Interviewer: A methionine on a helix marks this site on a bacterial KTSC domain-containing protein. The binder is an antibody Fv, numbered sequentially along each chain.

The target is: MYMNRIPVSSSNLASVGYDPGTQSLEVEFLHGGIYRYSGVPSSIYDGLMAADSHGTYFDRYVKKAGYSYQKIR

The starting design is: VH: QVQLVQSGAEVKKPGASVKVSCKASGYTSTSNVIHWVRQAPGQGLEWMGYIVMSADKTNYHQNFKDRVTMTRDTSISTAYMELSRLRSDDTAVYYCARLGYTAEGGLTFDPWGQGTTVTVSS VL: DIVMSQSPSSLSASVGDRVTITCKSSQSLLLKKFGLNDLAWYQQKPGKSPKLLIYWADKLESGVPDRFSGSGSGTDFTLTISSLQPEDFATYYCQQLYDRATFGQGTKLEIK

In silico complex, binder last:
């Protein structure tokens, strides 16, 4: 499955992509880097896309949740 | 607070298409994901898919992916669901619902539109 | 799809009765990192759109009477009405939000 990232309106995030087949979440930051988070359930991506603040949701439900990640760019 | 108001009832013949609108009003949020759910007479709720309003990104249930198109017009806060090649078993009430989240972060469908009755008969 | 199975499909009960409705999912709905389940319960009255009652399996939505409660985890979930009122005549649906969305087939509650 090929992953594409969607631009988002946020003070911290530039774009977000999700591949349900691999449960991989890709996040591009405005101030550097693209990170791939592993083992992320679809509902976390759904919540991220529905949230009033993408950055706040990401911090609470992805970053602080402790999903494994790697910087891919 | 937030309300979703749908277009009126439709009567269609088999083979035609129907396009249902869902307008968001009274809300202050700038982010919306709109889901579509239908309910045939006397039957349960059947999820059809969603559209992310800000990005025009869709996800369709496999049962509808070759006949459904979900679109939006953000300038009037309106989502659309179009179902083509209608058959009599597409007779149903079609709902839109916002994917919301509670103050604690729980995902919910809230609010729902009032529903749009689509009748397909020869 | 995650398949949601409700039981019973219908039941009749008297005002004041305690009723339970069960919902089973074909896959776990547990968000392991949080210990929360992506399951909601809705009430639908004839001619009306569904109304949210419970989210995260056991959290009561604001404005919903506390006679409604939810329980369960993983794949097995229960909605309980502790003292049935006349206005509780409705159909009840469980819904998973773990992977997109699917609904149980519904439970029609008739009040004698």
């Amino acid at each position: 499955m090929y992953m594409n990232r969607i631009p988002v309106s946020s003070s911290n995030l530039a774009s977000v992509g999700y591949d349900p087949g691999t449960q991989s979440l890709e996040v591009e930051f405005l101030h550097g880097g693209i990170y791939r988070y592993s083992g992320v359930p679809s509902s976390i991506y759904d919540g991220l896309m529905a949230a009033d603040s993408h950055g706040t949701y990401f911090d609470r439900y992805v970053k602080k949740a402790g999903y494994s990640y790697q910087k891919i760019r | 607070q937030v309300q979703l108001v749908q277009s009126g009832a439709e009567v269609k013949k088999p083979g035609a298409s129907v396009k249902v609108s869902c307008k968001a009003s009274g809300y202050t949020s700038t982010s919306n994901v709109i889901h579509w759910v239908r309910q045939a007479p006397g039957q349960g709720l059947e999820w059809m898919g969603y559209i992310v309003m800000s990005a025009d990104k869709t996800n369709y249930h496999q049962n509808f992916k070759d006949r459904v198109t979900m679109t939006r017009d953000t300038s009037i806060s309106t989502a659309y669901m179009e179902l083509s090649r209608l058959r009599s078993d597409d007779t149903a009430v079609y709902y839109c619902a916002r994917l919301g989240y509670t103050a604690e972060g729980g995902l919910t469908f809230d609010p729902w539109g009032q529903g749009t009755t689509v009748t397909v008969s020869s | 799809d995650i398949v949601m199975s409700q039981s019973p499909s219908s039941l009749s009960a008297s005002v004041g009765d305690r009723v339970t409705i069960t919902c089973k999912s074909s896959q776990s709905l547990l968000l392991k990192k949080f210990g929360l389940n992506d399951l909601a319960w809705y009430q639908q009255k004839p001619g009306k759109s569904p109304k949210l009652l419970i989210y995260w399996a056991d959290k009561l939505e604001s404005g919903v009477p506390d006679r409604f409660s939810g329980s369960g985890s993983g794949t097995d979930f229960t909605l309980t009405i502790s003292s049935l009122q006349p206005e509780d005549f409705a159909t009840y649906y469980c819904q998973q939000l773990y992977d997109r969305a699917t609904f149980g087939q519904g439970t029609k509650l008739e009040i004698k």

Binder residues are called heavy or light, and the template is the best design so far. Structures and outcomes alike are computed rather than measured, so they may be mistaken. What does heavy S54F do?

Designer: It is expected to enhance affinity greatly. In CDR-H2, heavy Ser54 has no lasting contact, whereas phenylalanine rests against target Val8, Met49 and His54. The ring probably covers a largely nonpolar patch that serine is too small and polar to use. This design becomes the template.

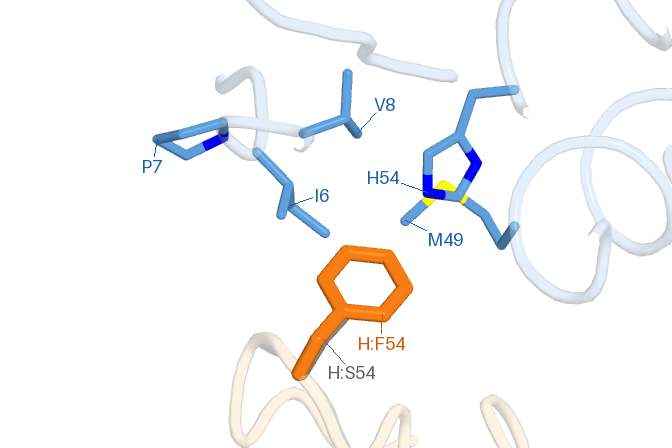
Heavy S54F, with the old side chain gray, the new one orange, and target residues including Val8, Met49 and His54 blue. Dashes in these pictures mark polar contacts in a single prediction; the text follows the consensus of the predictions, so the two can differ.

Interviewer: And heavy F54S with heavy Y101P?

Designer: Predicted binding is reduced. Serine gives up the ring's contacts. In CDR-H3, proline keeps tyrosine's contacts with target Ala50 and Ala51 and adds Tyr57, so the missing phenylalanine is the likelier cause.

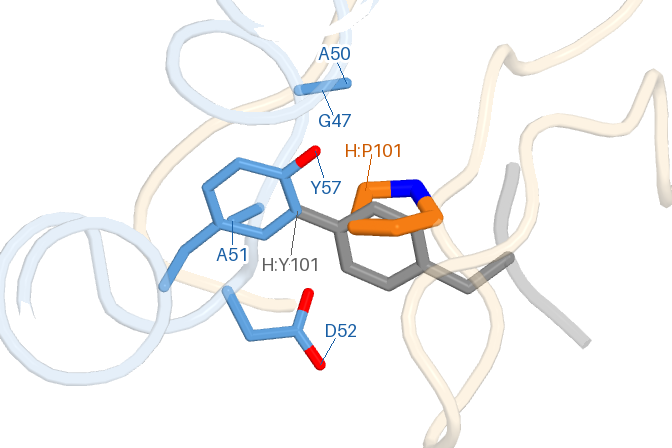
Heavy Y101P near target Ala50, Ala51 and Tyr57.

Interviewer: What about heavy K57V with light L97Q?

Designer: The pair is expected to reduce affinity. Heavy Val57 still meets target Ile6, and light position 97 only grazes target Ser43 either way. The losses appear elsewhere: heavy Ala55 leaves target Ile6, heavy Leu107 leaves target Ser43, and heavy Glu104 loses its backbone hydrogen bond to target Tyr61. That suggests the loops shift.

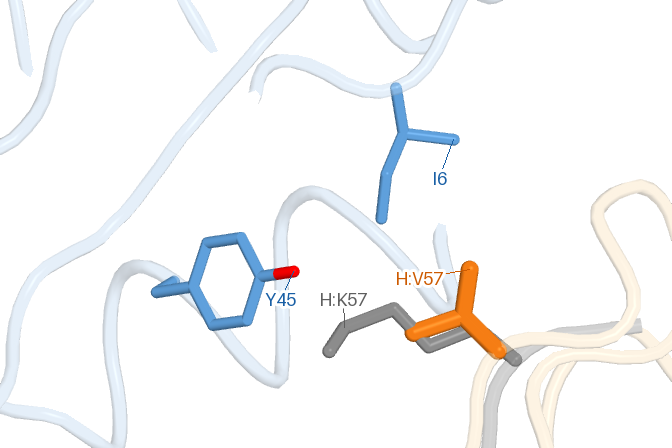
Heavy K57V beside target Ile6 and Tyr45.

Interviewer: How do heavy F54Q and light L31D fare?

Designer: Predicted binding is greatly reduced. No reliable pose emerges, so the new contacts are unknown. In the template, heavy Phe54 covers the patch around target Met49, and light Leu31 in CDR-L1 leans on target Pro41. Polar replacements plausibly suit these surfaces poorly, though their effects cannot be separated.

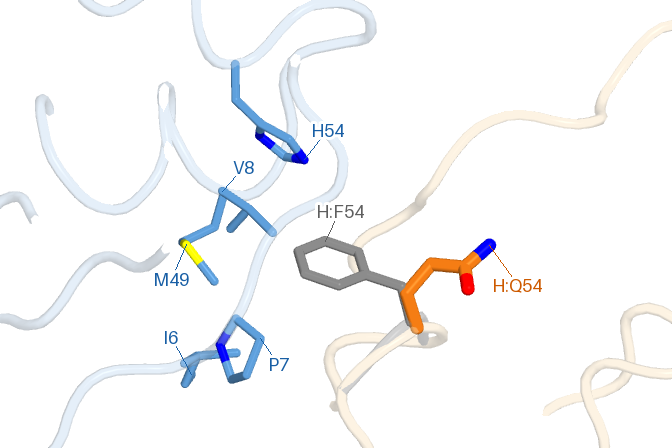
Heavy F54Q laid onto the template's pose, near target Val8, Met49 and His54.

Interviewer: Suppose heavy F54M comes with light D38H.

Designer: That is expected to reduce affinity sharply, and the binder's placement is uncertain. Methionine is hydrophobic but lacks the flat ring, while histidine replaces the light CDR-L1 aspartate that hydrogen-bonds to target Ser43. Either change could be responsible.

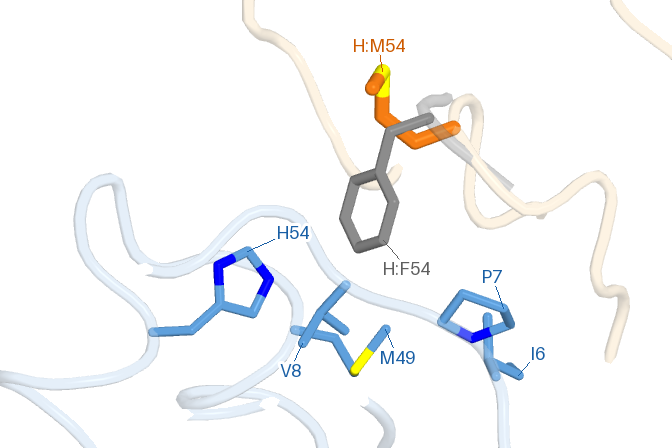
Heavy F54M with target Val8, Met49 and His54.

Interviewer: What does light K33E do alone?

Designer: Predicted binding is strongly reduced. Light Lys33 in CDR-L1 lies along target Ala65 and Tyr67 and hydrogen-bonds to the Gly66 backbone. Glutamate is shorter, oppositely charged and unable to donate that bond. This may explain the loss, but there is no dependable pose to check.

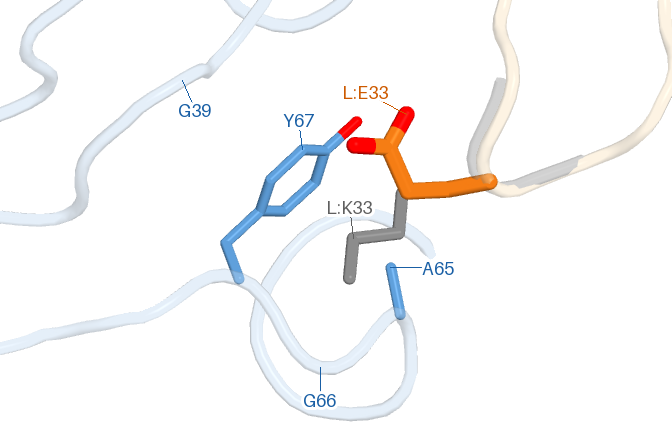
Light K33E laid onto the template's pose, near target Ala65, Gly66 and Tyr67.

Interviewer: And heavy F54S together with heavy K57G?

Designer: They are expected to reduce affinity greatly. Heavy Ser54 merely brushes target Pro7, and heavy Gly57 hardly reaches target Ile6, where lysine rests in the template. Heavy Ser29 gains a hydrogen bond to target Asp52, apparently too little to offset the lost CDR-H2 packing.

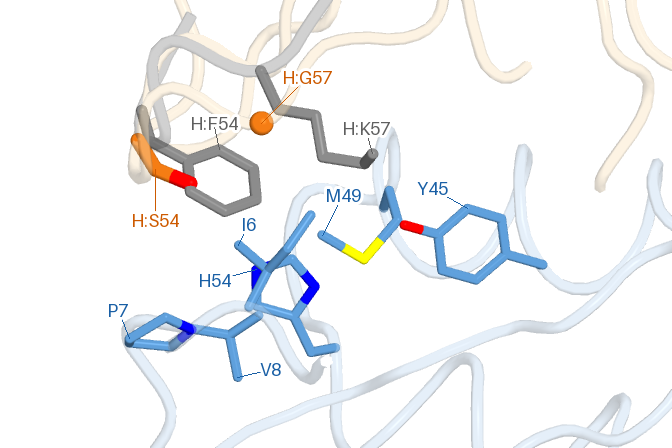
Heavy F54S and K57G with target Ile6, Pro7, Val8 and Met49.

Interviewer: What happens with heavy Y101R?

Designer: Predicted binding is much reduced, and no trustworthy pose results. Heavy Tyr101 sits over target Ala50 and Ala51. Those small nonpolar side chains offer a charge no partner, so arginine may be costly to bury there.

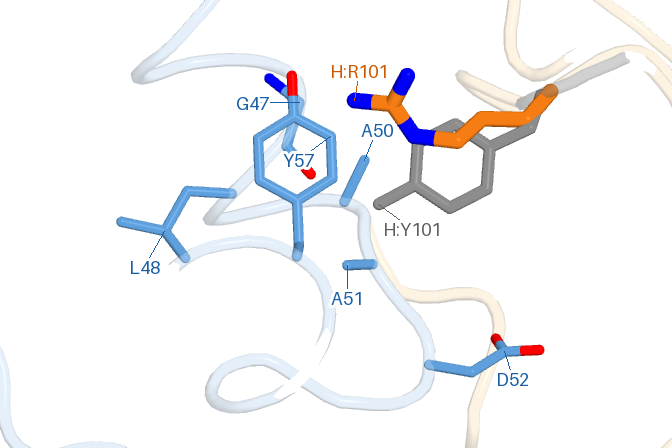
Heavy Y101R laid onto the template's pose, near target Ala50, Ala51 and Asp52.

Interviewer: And heavy L99R?

Designer: This replacement is expected to reduce affinity. Like leucine, arginine at this CDR-H3 position contacts target Asp46 and Ala50, and it adds a salt bridge to Asp46. The contacts alone do not explain the result. Perhaps stripping water from the charges costs more than pairing them returns.

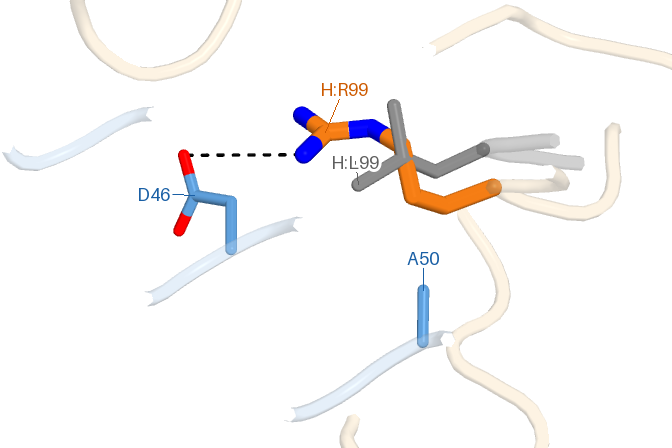
Heavy L99R beside target Asp46 and Ala50.

Interviewer: How does heavy F54A compare with the template?

Designer: Its predicted binding is greatly reduced. Alanine makes no steady contact where the ring meets target Val8, Met49 and His54, and light Phe34 also loses target Ile44. Being nonpolar seems insufficient at heavy position 54 without the size to reach the patch.

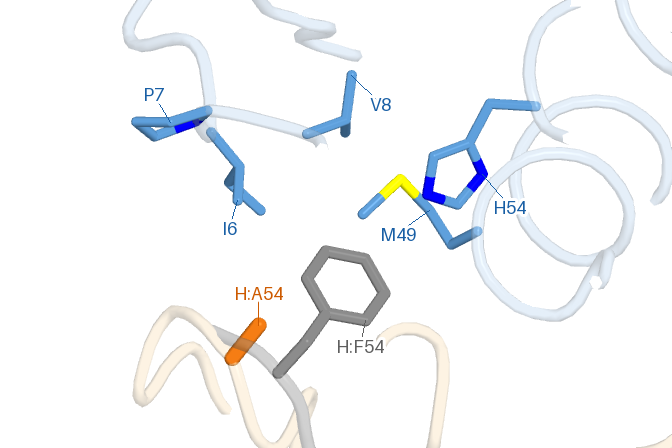
Heavy F54A near target Val8, Met49 and His54.

Interviewer: What about light Y98G with light R100F, in CDR-L3?

Designer: Together they are expected to reduce affinity substantially, with the pose unresolved. In the template, light Tyr98 touches target Pro41 and shares a backbone-to-backbone hydrogen bond with target Ser43, while light Arg100 only skims target Asp46. Glycine may loosen the loop, but the other replacement could also contribute.

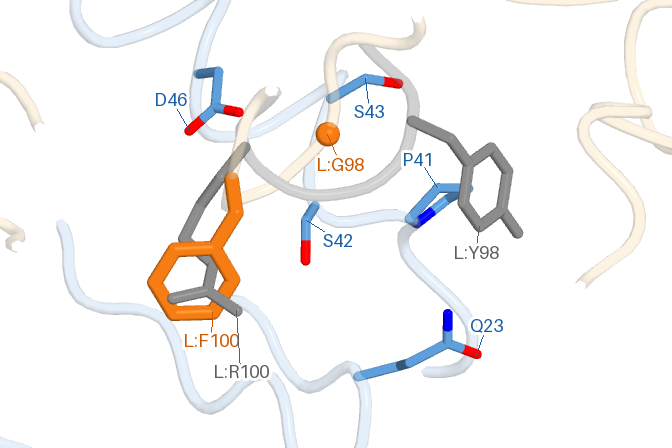
Light Y98G and R100F laid onto the template's pose, near target Pro41, Ser43 and Asp46.

Interviewer: And heavy E104W with heavy G105I?

Designer: Predicted binding is sharply reduced. The template's heavy Glu104 hydrogen-bonds through its backbone to target Tyr61, which heavy Gly105 just reaches. Two bulky replacements might distort this stretch of CDR-H3, although the predicted complex is too uncertain to show it.

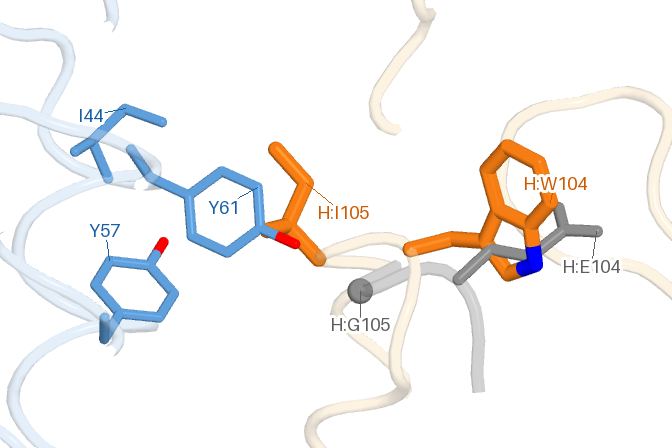
Heavy E104W and G105I with target Ile44, Tyr57 and Tyr61.

Interviewer: What does light F34M change?

Designer: It is expected to reduce affinity. Light Phe34 in CDR-L1 spans target Ile44, Tyr61 and Ala65, whereas methionine keeps only Tyr61. A broad ring seems to cover this nonpolar surface better than a flexible chain.

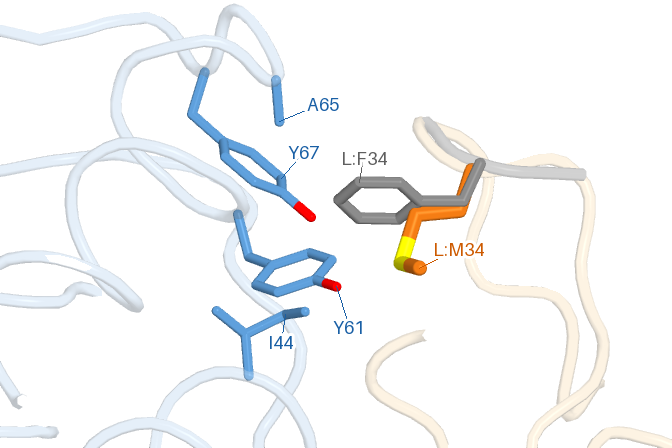
Light F34M beside target Ile44, Tyr61 and Ala65.

Interviewer: How about heavy Y101L with light Y98F?

Designer: Predicted binding is improved, and this design becomes the template. Heavy Leu101 keeps target Ala51 and trades Ala50 for Gly47 and Tyr57. Light Phe98 gives up target Pro41, keeps the backbone bond with Ser43, and adds one from its own backbone to Ser42. Meanwhile, heavy Val33 loses target Ala50, and light Lys33 loses target Ala65. Leucine's fit against the helices or the extra bond could help, but neither replacement can be credited alone.

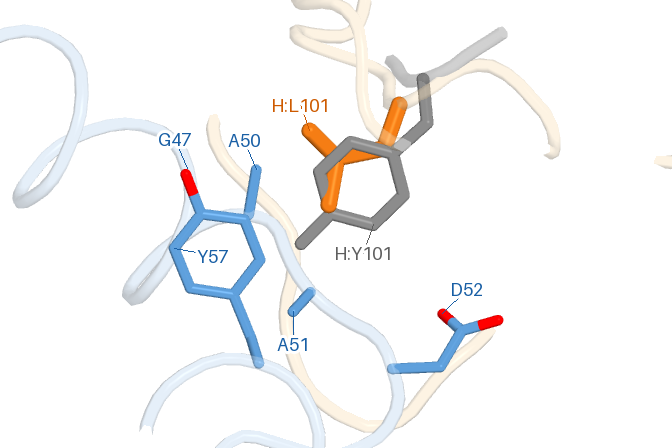
Heavy Y101L with target Gly47, Ala51 and Tyr57.

Interviewer: And heavy N32R with heavy K57S?

Designer: Predicted binding is essentially unchanged. Heavy Asn32 in CDR-H1 has no stable contact, while arginine reaches target Ala50, Asp52 and His54, hydrogen-bonding to His54 and the backbones of Ala51 and Asp52. However, heavy Ser57 retains little of lysine's contact with target Ile6, and heavy Ala55 loses its own. Gains and losses may cancel, and the template stays.

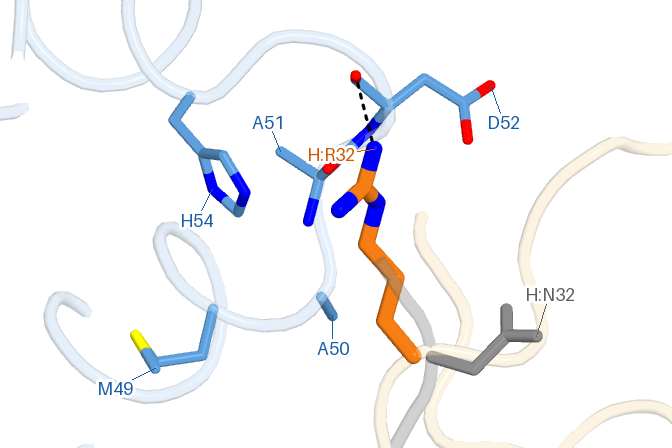
Heavy N32R near target Ala50, Ala51, Asp52 and His54.

Interviewer: What does light E61D do?

Designer: It is expected to leave affinity about the same. Neither acidic side chain at this CDR-L2 position steadily engages the target, so the shortening probably matters little. It is not carried forward.

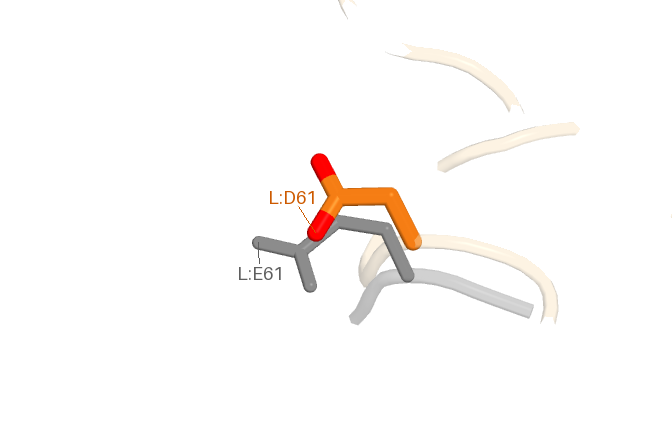
Light E61D, with no target residue close enough to draw.

Interviewer: Which design is best overall?

Designer: The one carrying heavy S54F, heavy Y101L and light Y98F. Its predicted binding is greatly improved over the start, and its interface is modelled with confidence.

Its sequence is: VH: QVQLVQSGAEVKKPGASVKVSCKASGYTSTSNVIHWVRQAPGQGLEWMGYIVMFADKTNYHQNFKDRVTMTRDTSISTAYMELSRLRSDDTAVYYCARLGLTAEGGLTFDPWGQGTTVTVSS VL: DIVMSQSPSSLSASVGDRVTITCKSSQSLLLKKFGLNDLAWYQQKPGKSPKLLIYWADKLESGVPDRFSGSGSGTDFTLTISSLQPEDFATYYCQQLFDRATFGQGTKLEIK

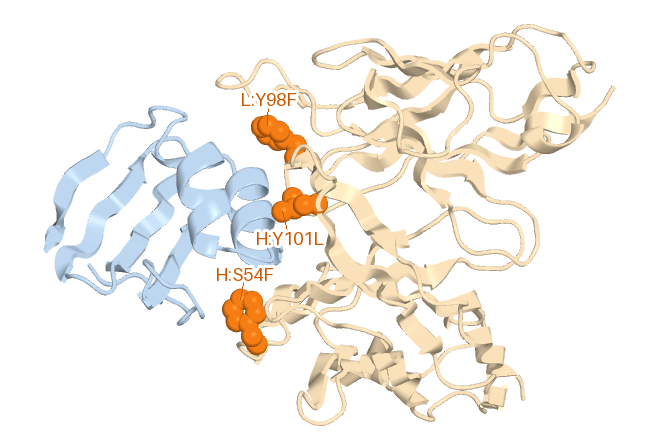
The whole final complex, with the target pale blue, the binder pale orange, and side chains that differ from the start as orange spheres.

Interviewer: So what does this target want from a binder?

Designer: The predictions favor aromatic rings on two patches: heavy Phe54 against target Ile6, Val8, Met49 and His54, and light Phe34 against target Ile44, Tyr61 and Ala65. Along the helices they favor uncharged packing, supplied by heavy Leu99, Leu101 and Leu107.

Hydrogen bonds complete the modelled interface: light Lys33 to target Gly66, light Asp38 to target Ser43, the light Phe98 backbone to target Ser42 and Ser43, and the heavy Glu104 backbone to target Tyr61.

The predictions argue against small residues at heavy 54, arginine at heavy 99 or 101, and glutamate at light 33. Less certainly, since the replacements come in pairs, they discourage glycine at light 98 and bulk at heavy 104 and 105. Added polar contacts do not by themselves ensure better predicted binding.